# Tuning a minibinder against a HEAT repeat protein

The target was a HEAT repeat protein from Pseudomonadota, or possibly one domain of it: MNSSHDAALQKLLGEMAAAVACLDREAAEQVLESVQTVEPESVRVDVLNQLLLMTGHELHQKVAWEIQQLGSPSSVPFIRQVLERGFEPFDYTFSESGVIAKWFSHALAAINTPESIALIREFTRSEDKEVAEEMAYRLERLSL

The starting design was a 65-residue minibinder: QLKSQLDLYDFLEDQGLSKAQKKAVMKEMRKRAKKEPDYDEDDEGDYPSEYFNEEQIKEIIKELQ

Backbone model:
Amino acid sequence: MNSSHDAALQKLLGEMAAAVACLDREAAEQVLESVQTVEPESVRVDVLNQLLLMTGHELHQKVAWEIQQLGSPSSVPFIRQVLERGFEPFDYTFSESGVIAKWFSHALAAINTPESIALIREFTRSEDKEVAEEMAYRLERLSL
Amino acid sequence: QLKSQLDLYDFLEDQGLSKAQKKAVMKEMRKRAKKEPDYDEDDEGDYPSEYFNEEQIKEIIKELQ
Repeated sequence: MNSSHDAALQKLLGEMAAAVACLDREAAEQVLESVQTVEPESVRVDVLNQLLLMTGHELHQKVAWEIQQLGSPSSVPFIRQVLERGFEPFDYTFSESGVIAKWFSHALAAINTPESIALIREFTRSEDKEVAEEMAYRLERLSL
Repeated sequence: QLKSQLDLYDFLEDQGLSKAQKKAVMKEMRKRAKKEPDYDEDDEGDYPSEYFNEEQIKEIIKELQ
């Protein structure tokens, strides 16, 4: 990543952080929408990876979906952090952990590298039975 | 009116429910959405806001109390 990529990344992350600090949901949505037109794609992926870990914007389902569409292997370590740390940052969705795990099982399946599949397989042994069941189902759908 | 998941989250916050009650409502909404003919269990997720309006959600809230 060169310095112009770092500057674009930090600008977009700063805009999202400002929207969160102001409790401005419309601004947060506008920042995420602007990410879709960012060039090059590598900057777009980098922003989405960081937004997955950022709390407060309440857009994590959309972020995970965008990560799935881009299918970049660089997202795998970020998804790992979420799966390891748990889903408390997503409590604003009022959703069960299996519902949230499905966002990530689909993203990992779309990435489809040895590392992404290994991560699905690892979390079939999650202590959270709903996460484990979703990951096992995803491996079955992949015929693995 | 519920145009997005964010509108749904805001609506639920406005109903004076506990966190546990909001989760129960969301779970019931998903259960009912699964009965819709266009539901696809193998999709990356659902968007309950697409299946319910505010009046329907208020009825679910009332039924779960």

Every structure and binding outcome here came from computation rather than experiment.

## The second helix and the loop

The first variant paired K19H and M26L in the binder's second helix, where K19 formed a salt bridge with target D91 and M26 rested against target F94. The pair was predicted to hold the target far more weakly than the starting design. Both new residues touched F94, but the salt bridge disappeared, probably because histidine is mostly uncharged. Binder L12 and E13 also left F94.

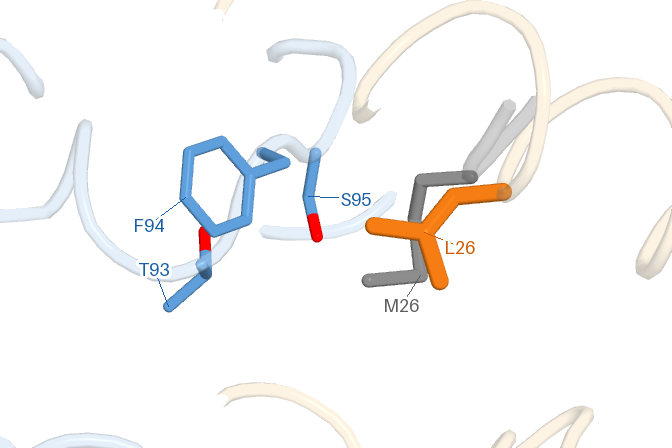
M26L beside target T93, F94 and S95, with the old side chain gray, the new one orange and target residues blue. These views use one predicted model apiece and draw its polar contacts as dashes; the text goes by what most predictions agree on, which may be fewer bonds.

Next came E44K and Y47A in the binder's loop. E44 had hydrogen-bonded to target W65 and touched target H106, while Y47 lay against target Q61. Our model estimated that binding hardly changed. Neither replacement kept a steady contact, suggesting that the original side chains were dispensable.

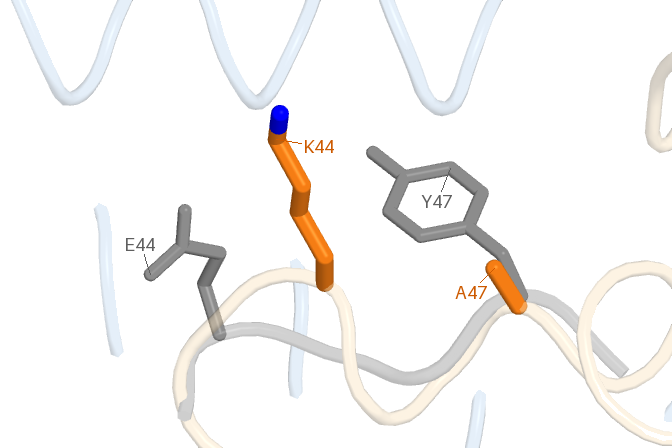
E44K and Y47A, with the old binder overlaid on the new pose.

## The first helix and the loop

Y9R replaced a first-helix tyrosine nestled against target Y92 and T93. It rendered the binder less potent in the prediction. Arginine left both residues, touched target F94 and paired with target E58, but it also approached the positive target R25. Lost packing and repulsion may have outweighed the new salt bridge.

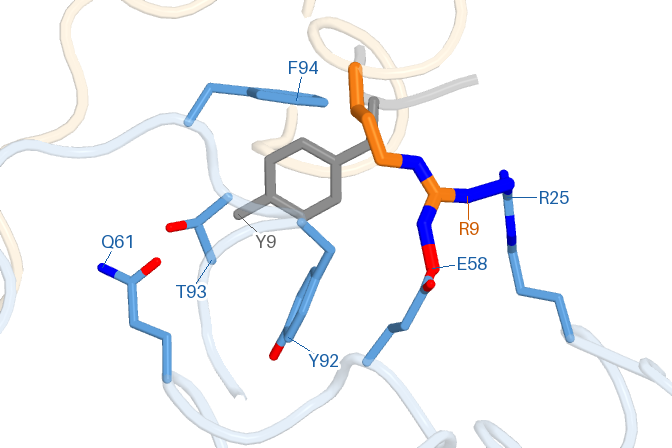
Y9R among target R25, E58, Y92, T93 and F94.

Y47G removed the loop side chain that leaned on target Q61. This variant was predicted to bind less tightly than the running best. Glycine only grazed Q61, and binder E41 lost its backbone hydrogen bond to target K102. Since alanine had been tolerated alongside E44K, glycine's flexibility was a plausible cause.

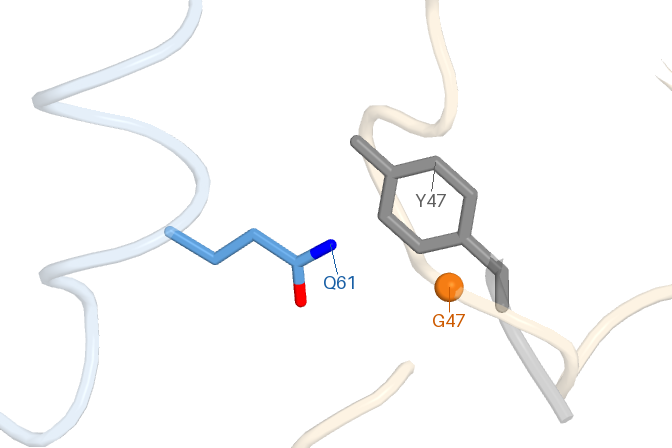
Y47G beside target Q61.

Q5K and L6V changed the first helix, where Q5 skimmed target Q61 and L6 sat against target E29, E58 and L59. With both adopted, the expected hold was far weaker. K5 settled against Q61, but V6 traded all of leucine's partners for target R25, perhaps for lack of reach.

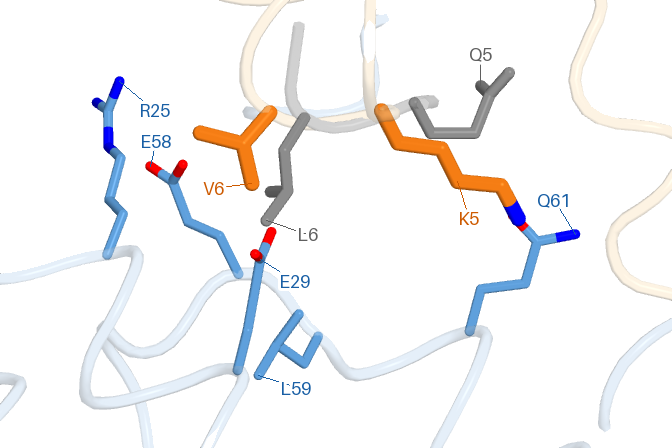
Q5K and L6V with target R25, E29, E58, L59 and Q61.

L6R and E44P replaced that same leucine and the loop glutamate that met target W65 and H106. Our model estimated a large boost in binding, and this variant became the running best. R6 lay along target R25 and L59, despite R25's like charge, and hydrogen-bonded to the backbone of target H57. P44 tucked against target K102, W103 and H106, while binder D42 gained a salt bridge to K102. Proline may have stiffened the loop in a useful shape, though neither substitution was tested alone.

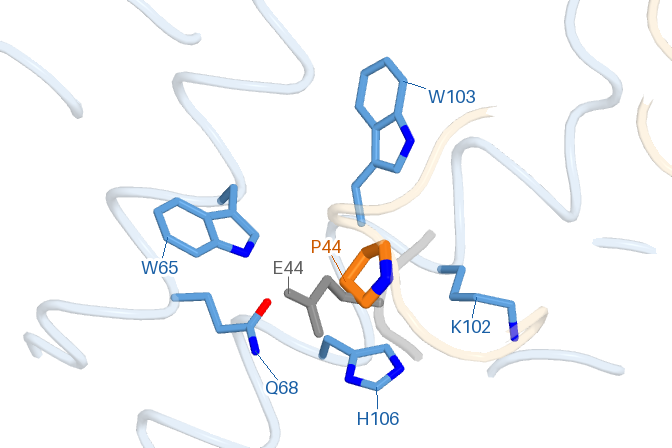
E44P among target W65, K102, W103 and H106.

R6W then exchanged the arginine bonded to target H57 for tryptophan. It left the modelled binder far less potent. W6 still touched target R25 and L59, but its hydrogen bond moved to the backbone of target E58. A rigid, neutral ring may have suited this partly acidic patch less than a flexible, positive chain.

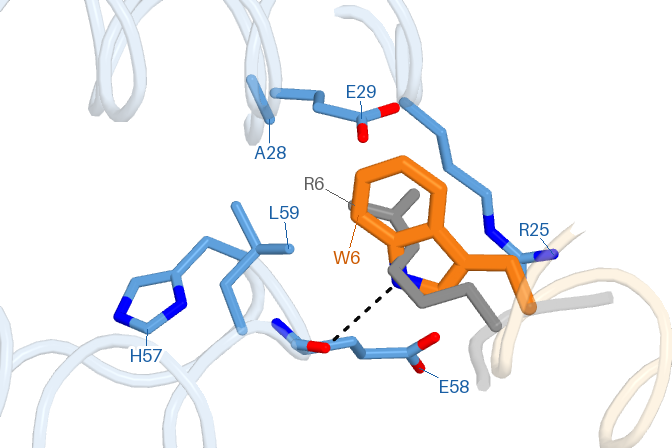
R6W with target R25, E29, H57, E58 and L59.

R6D and D42N changed that arginine and the loop aspartate that bridged to target K102 and R138. Predicted binding fell far below the running best. D6 sat near target E29 and E58, while N42 kept contact with target H106 but formed no salt bridges. Repulsion at one site and lost attraction at the other could both have contributed.

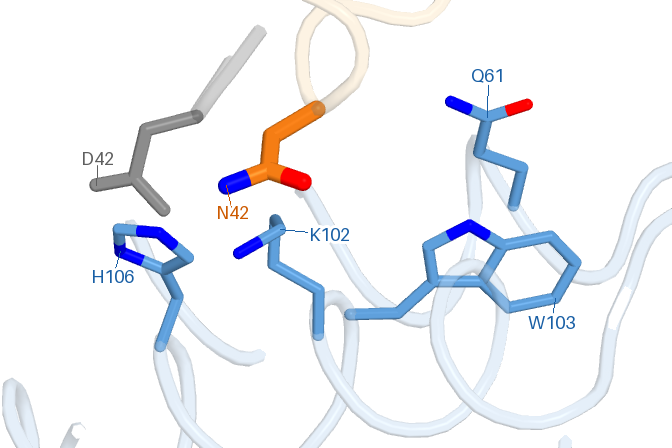
D42N near target K102, W103 and H106, with the old binder overlaid on the new pose.

R6K shortened the side chain reaching target H57, while G45I enlarged a loop glycine that brushed target W65. The target was expected to be held far more weakly. K6 paired with target E58 but lost the H57 bond, hinting that positive charge alone was insufficient. I45 met W65 but may have displaced the loop, since binder D42 parted from target K102 and binder P44 from target W103.

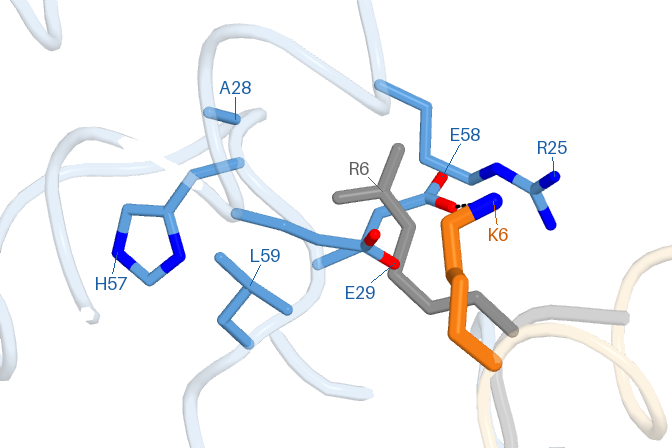
R6K with target R25, H57 and E58.

Y9N removed the ring that now lay across target Y92, T93 and F94. Our model estimated sharply diminished binding. Asparagine hydrogen-bonded to the Y92 backbone but seemed too small to cover the patch, and binder L12 and E13 lost contact with F94.

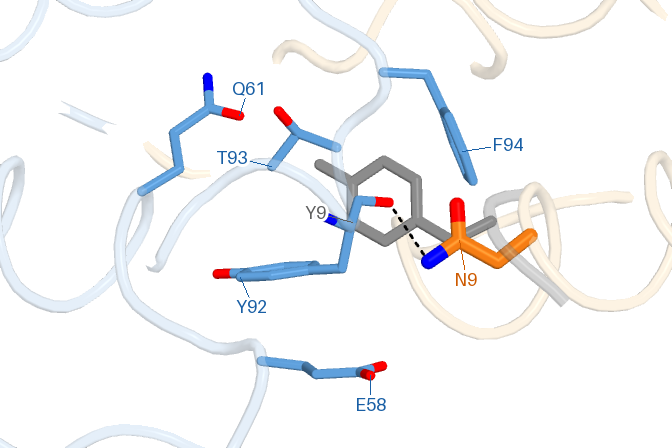
Y9N beside target Y92, T93 and F94.

## The loop and the second helix's arginine

D42M and G45V replaced the aspartate paired with target K102 and R138 and the glycine near target W65. They rendered the binder far less potent in the model. V45 rested on W65, but M42 scarcely reached target K102 and H106. As with D42N, losing the negative charge was a likely cost.

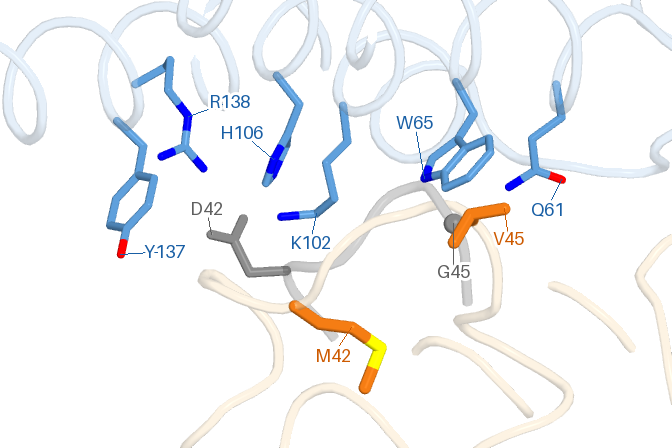
D42M and G45V with target W65, K102, H106 and R138.

R30V altered a second-helix arginine that hydrogen-bonded to target S95 and lay against target V99. This variant's computed binding was far weaker than the running best's. Valine kept the V99 contact but could not bond to S95, and the loop lost contacts with target K102 and W103 while gaining others. Arginine's long polar reach probably helped position the binder.

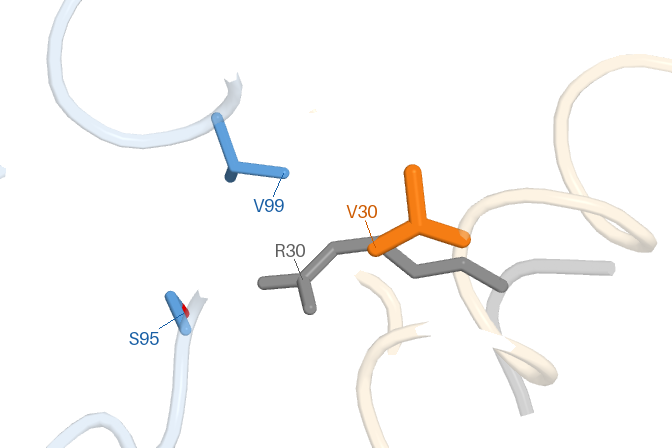
R30V beside target S95 and V99.

R30E and G45L revisited the arginine at target S95 and the glycine by target W65. Together they were predicted to loosen the hold greatly. E30 touched target V99 and L45 touched W65, but the S95 bond was gone again, a likely part of the cost.

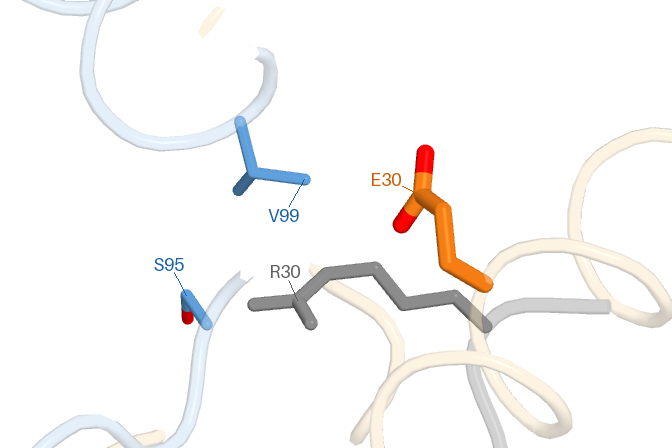
R30E beside target S95 and V99.

R30W changed the same arginine, alongside D46M at a loop residue that only grazed target Q61. Our model estimated diminished binding. M46 remained peripheral, and W30 covered target V99 without bonding to target S95. Bulk apparently did not fully replace that bond.

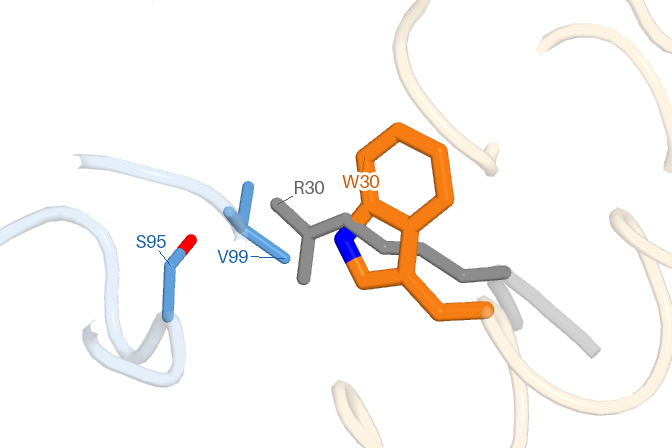
R30W beside target S95 and V99.

## Around target F94, Q61 and W65

E13N shortened and neutralized a first-helix residue touching target F94. It made the binder more potent in the prediction and was carried into the running best. N13 touched F94 too, so the contacts did not explain the gain.

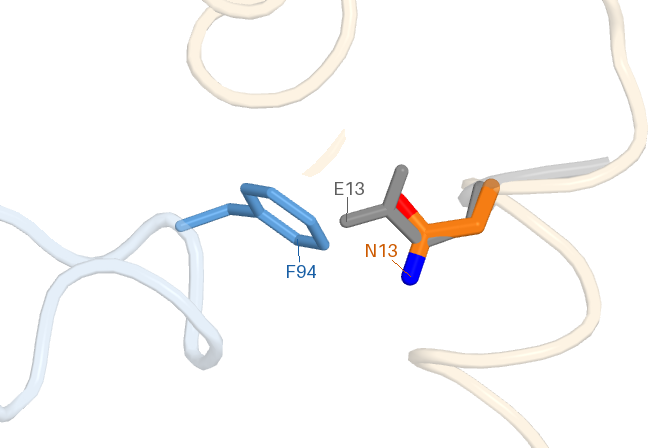
E13N beside target F94.

G45S and D46T altered the loop near target Q61, which G45 skimmed and the D46 backbone now hydrogen-bonded. The variant was predicted to bind far less tightly than the running best. Neither new residue held a steady contact, and binder D42 lost its bridge to target K102, suggesting a shifted loop.

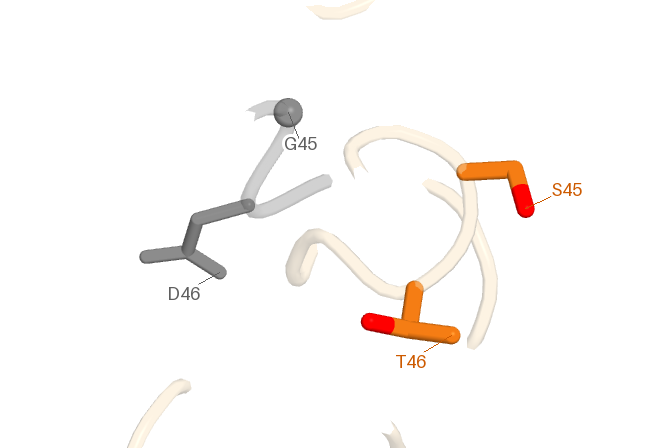
G45S and D46T, with the old binder overlaid on the new pose.

Y9R returned in the updated design, where tyrosine covered target Y92, T93 and F94. This time the expected hold was about equally tight, and tyrosine stayed. Arginine kept those partners and bonded to the backbone of target E58 without crowding target R25, which may explain the difference from its earlier result.

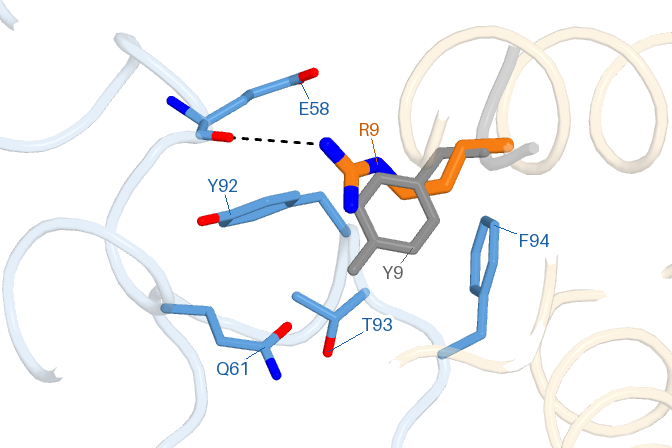
Y9R among target E58, Y92, T93 and F94.

K19L and G45Q replaced the lysine paired with target D91 and the glycine skimming target Q61. Our model estimated a boost in binding, and both were kept. L19 lay against target D91 and F94, while binder K23 took over the salt bridge and binder N13 left F94. Q45 both touched and hydrogen-bonded to target W65, a bond that the hydrophobic replacements could not offer. Either substitution may have driven the gain.

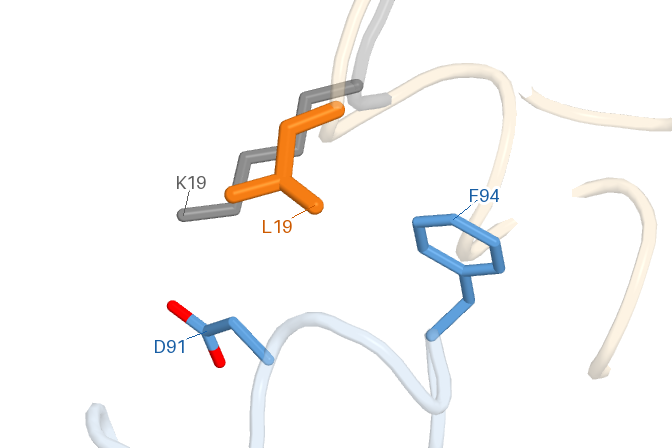
K19L beside target D91 and F94.

## The whole interface

The best design overall carried L6R, E13N, K19L, E44P and G45Q. It was predicted to bind far better than the start, with a confidently modelled interface.

Its sequence was: QLKSQRDLYDFLNDQGLSLAQKKAVMKEMRKRAKKEPDYDEDDPQDYPSEYFNEEQIKEIIKELQ

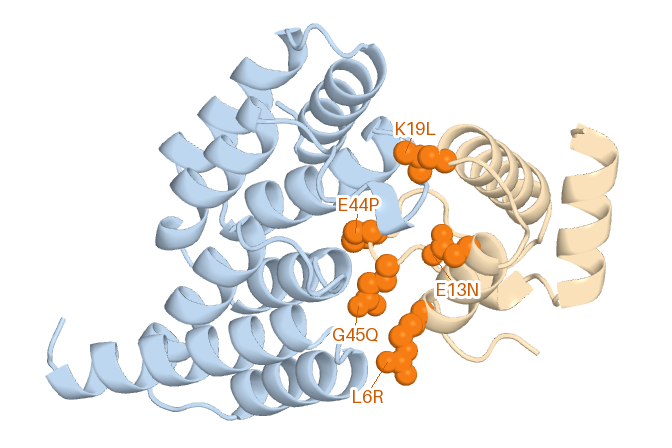
The final complex, with the target pale blue, the binder pale orange and the substituted side chains as orange spheres.

The predictions favored surrounding target F94 with nonpolar surface, supplied by binder Y9, L12, L19, M26 and the stems of K22 and K23. Position 9 appeared to need a side chain large enough to span target Y92 and T93. Salt bridges joined binder D10, K23 and K27 to target R25, D91 and E96, respectively.

They also favored arginine at binder positions 6 and 30, which ended up paired with target E29 and hydrogen-bonded to target S95. The preferred loop had an acidic D42 facing target K102, R138 and R141, a proline at 44 against target H106, and a long polar side chain at 45 for target W65.

The changes to avoid, by these predictions, were tryptophan at binder position 6, asparagine at 9, valine at 30 and glycine at 47. Neutralizing D42 or making position 45 hydrophobic also fared poorly, although those substitutions were only tested in pairs.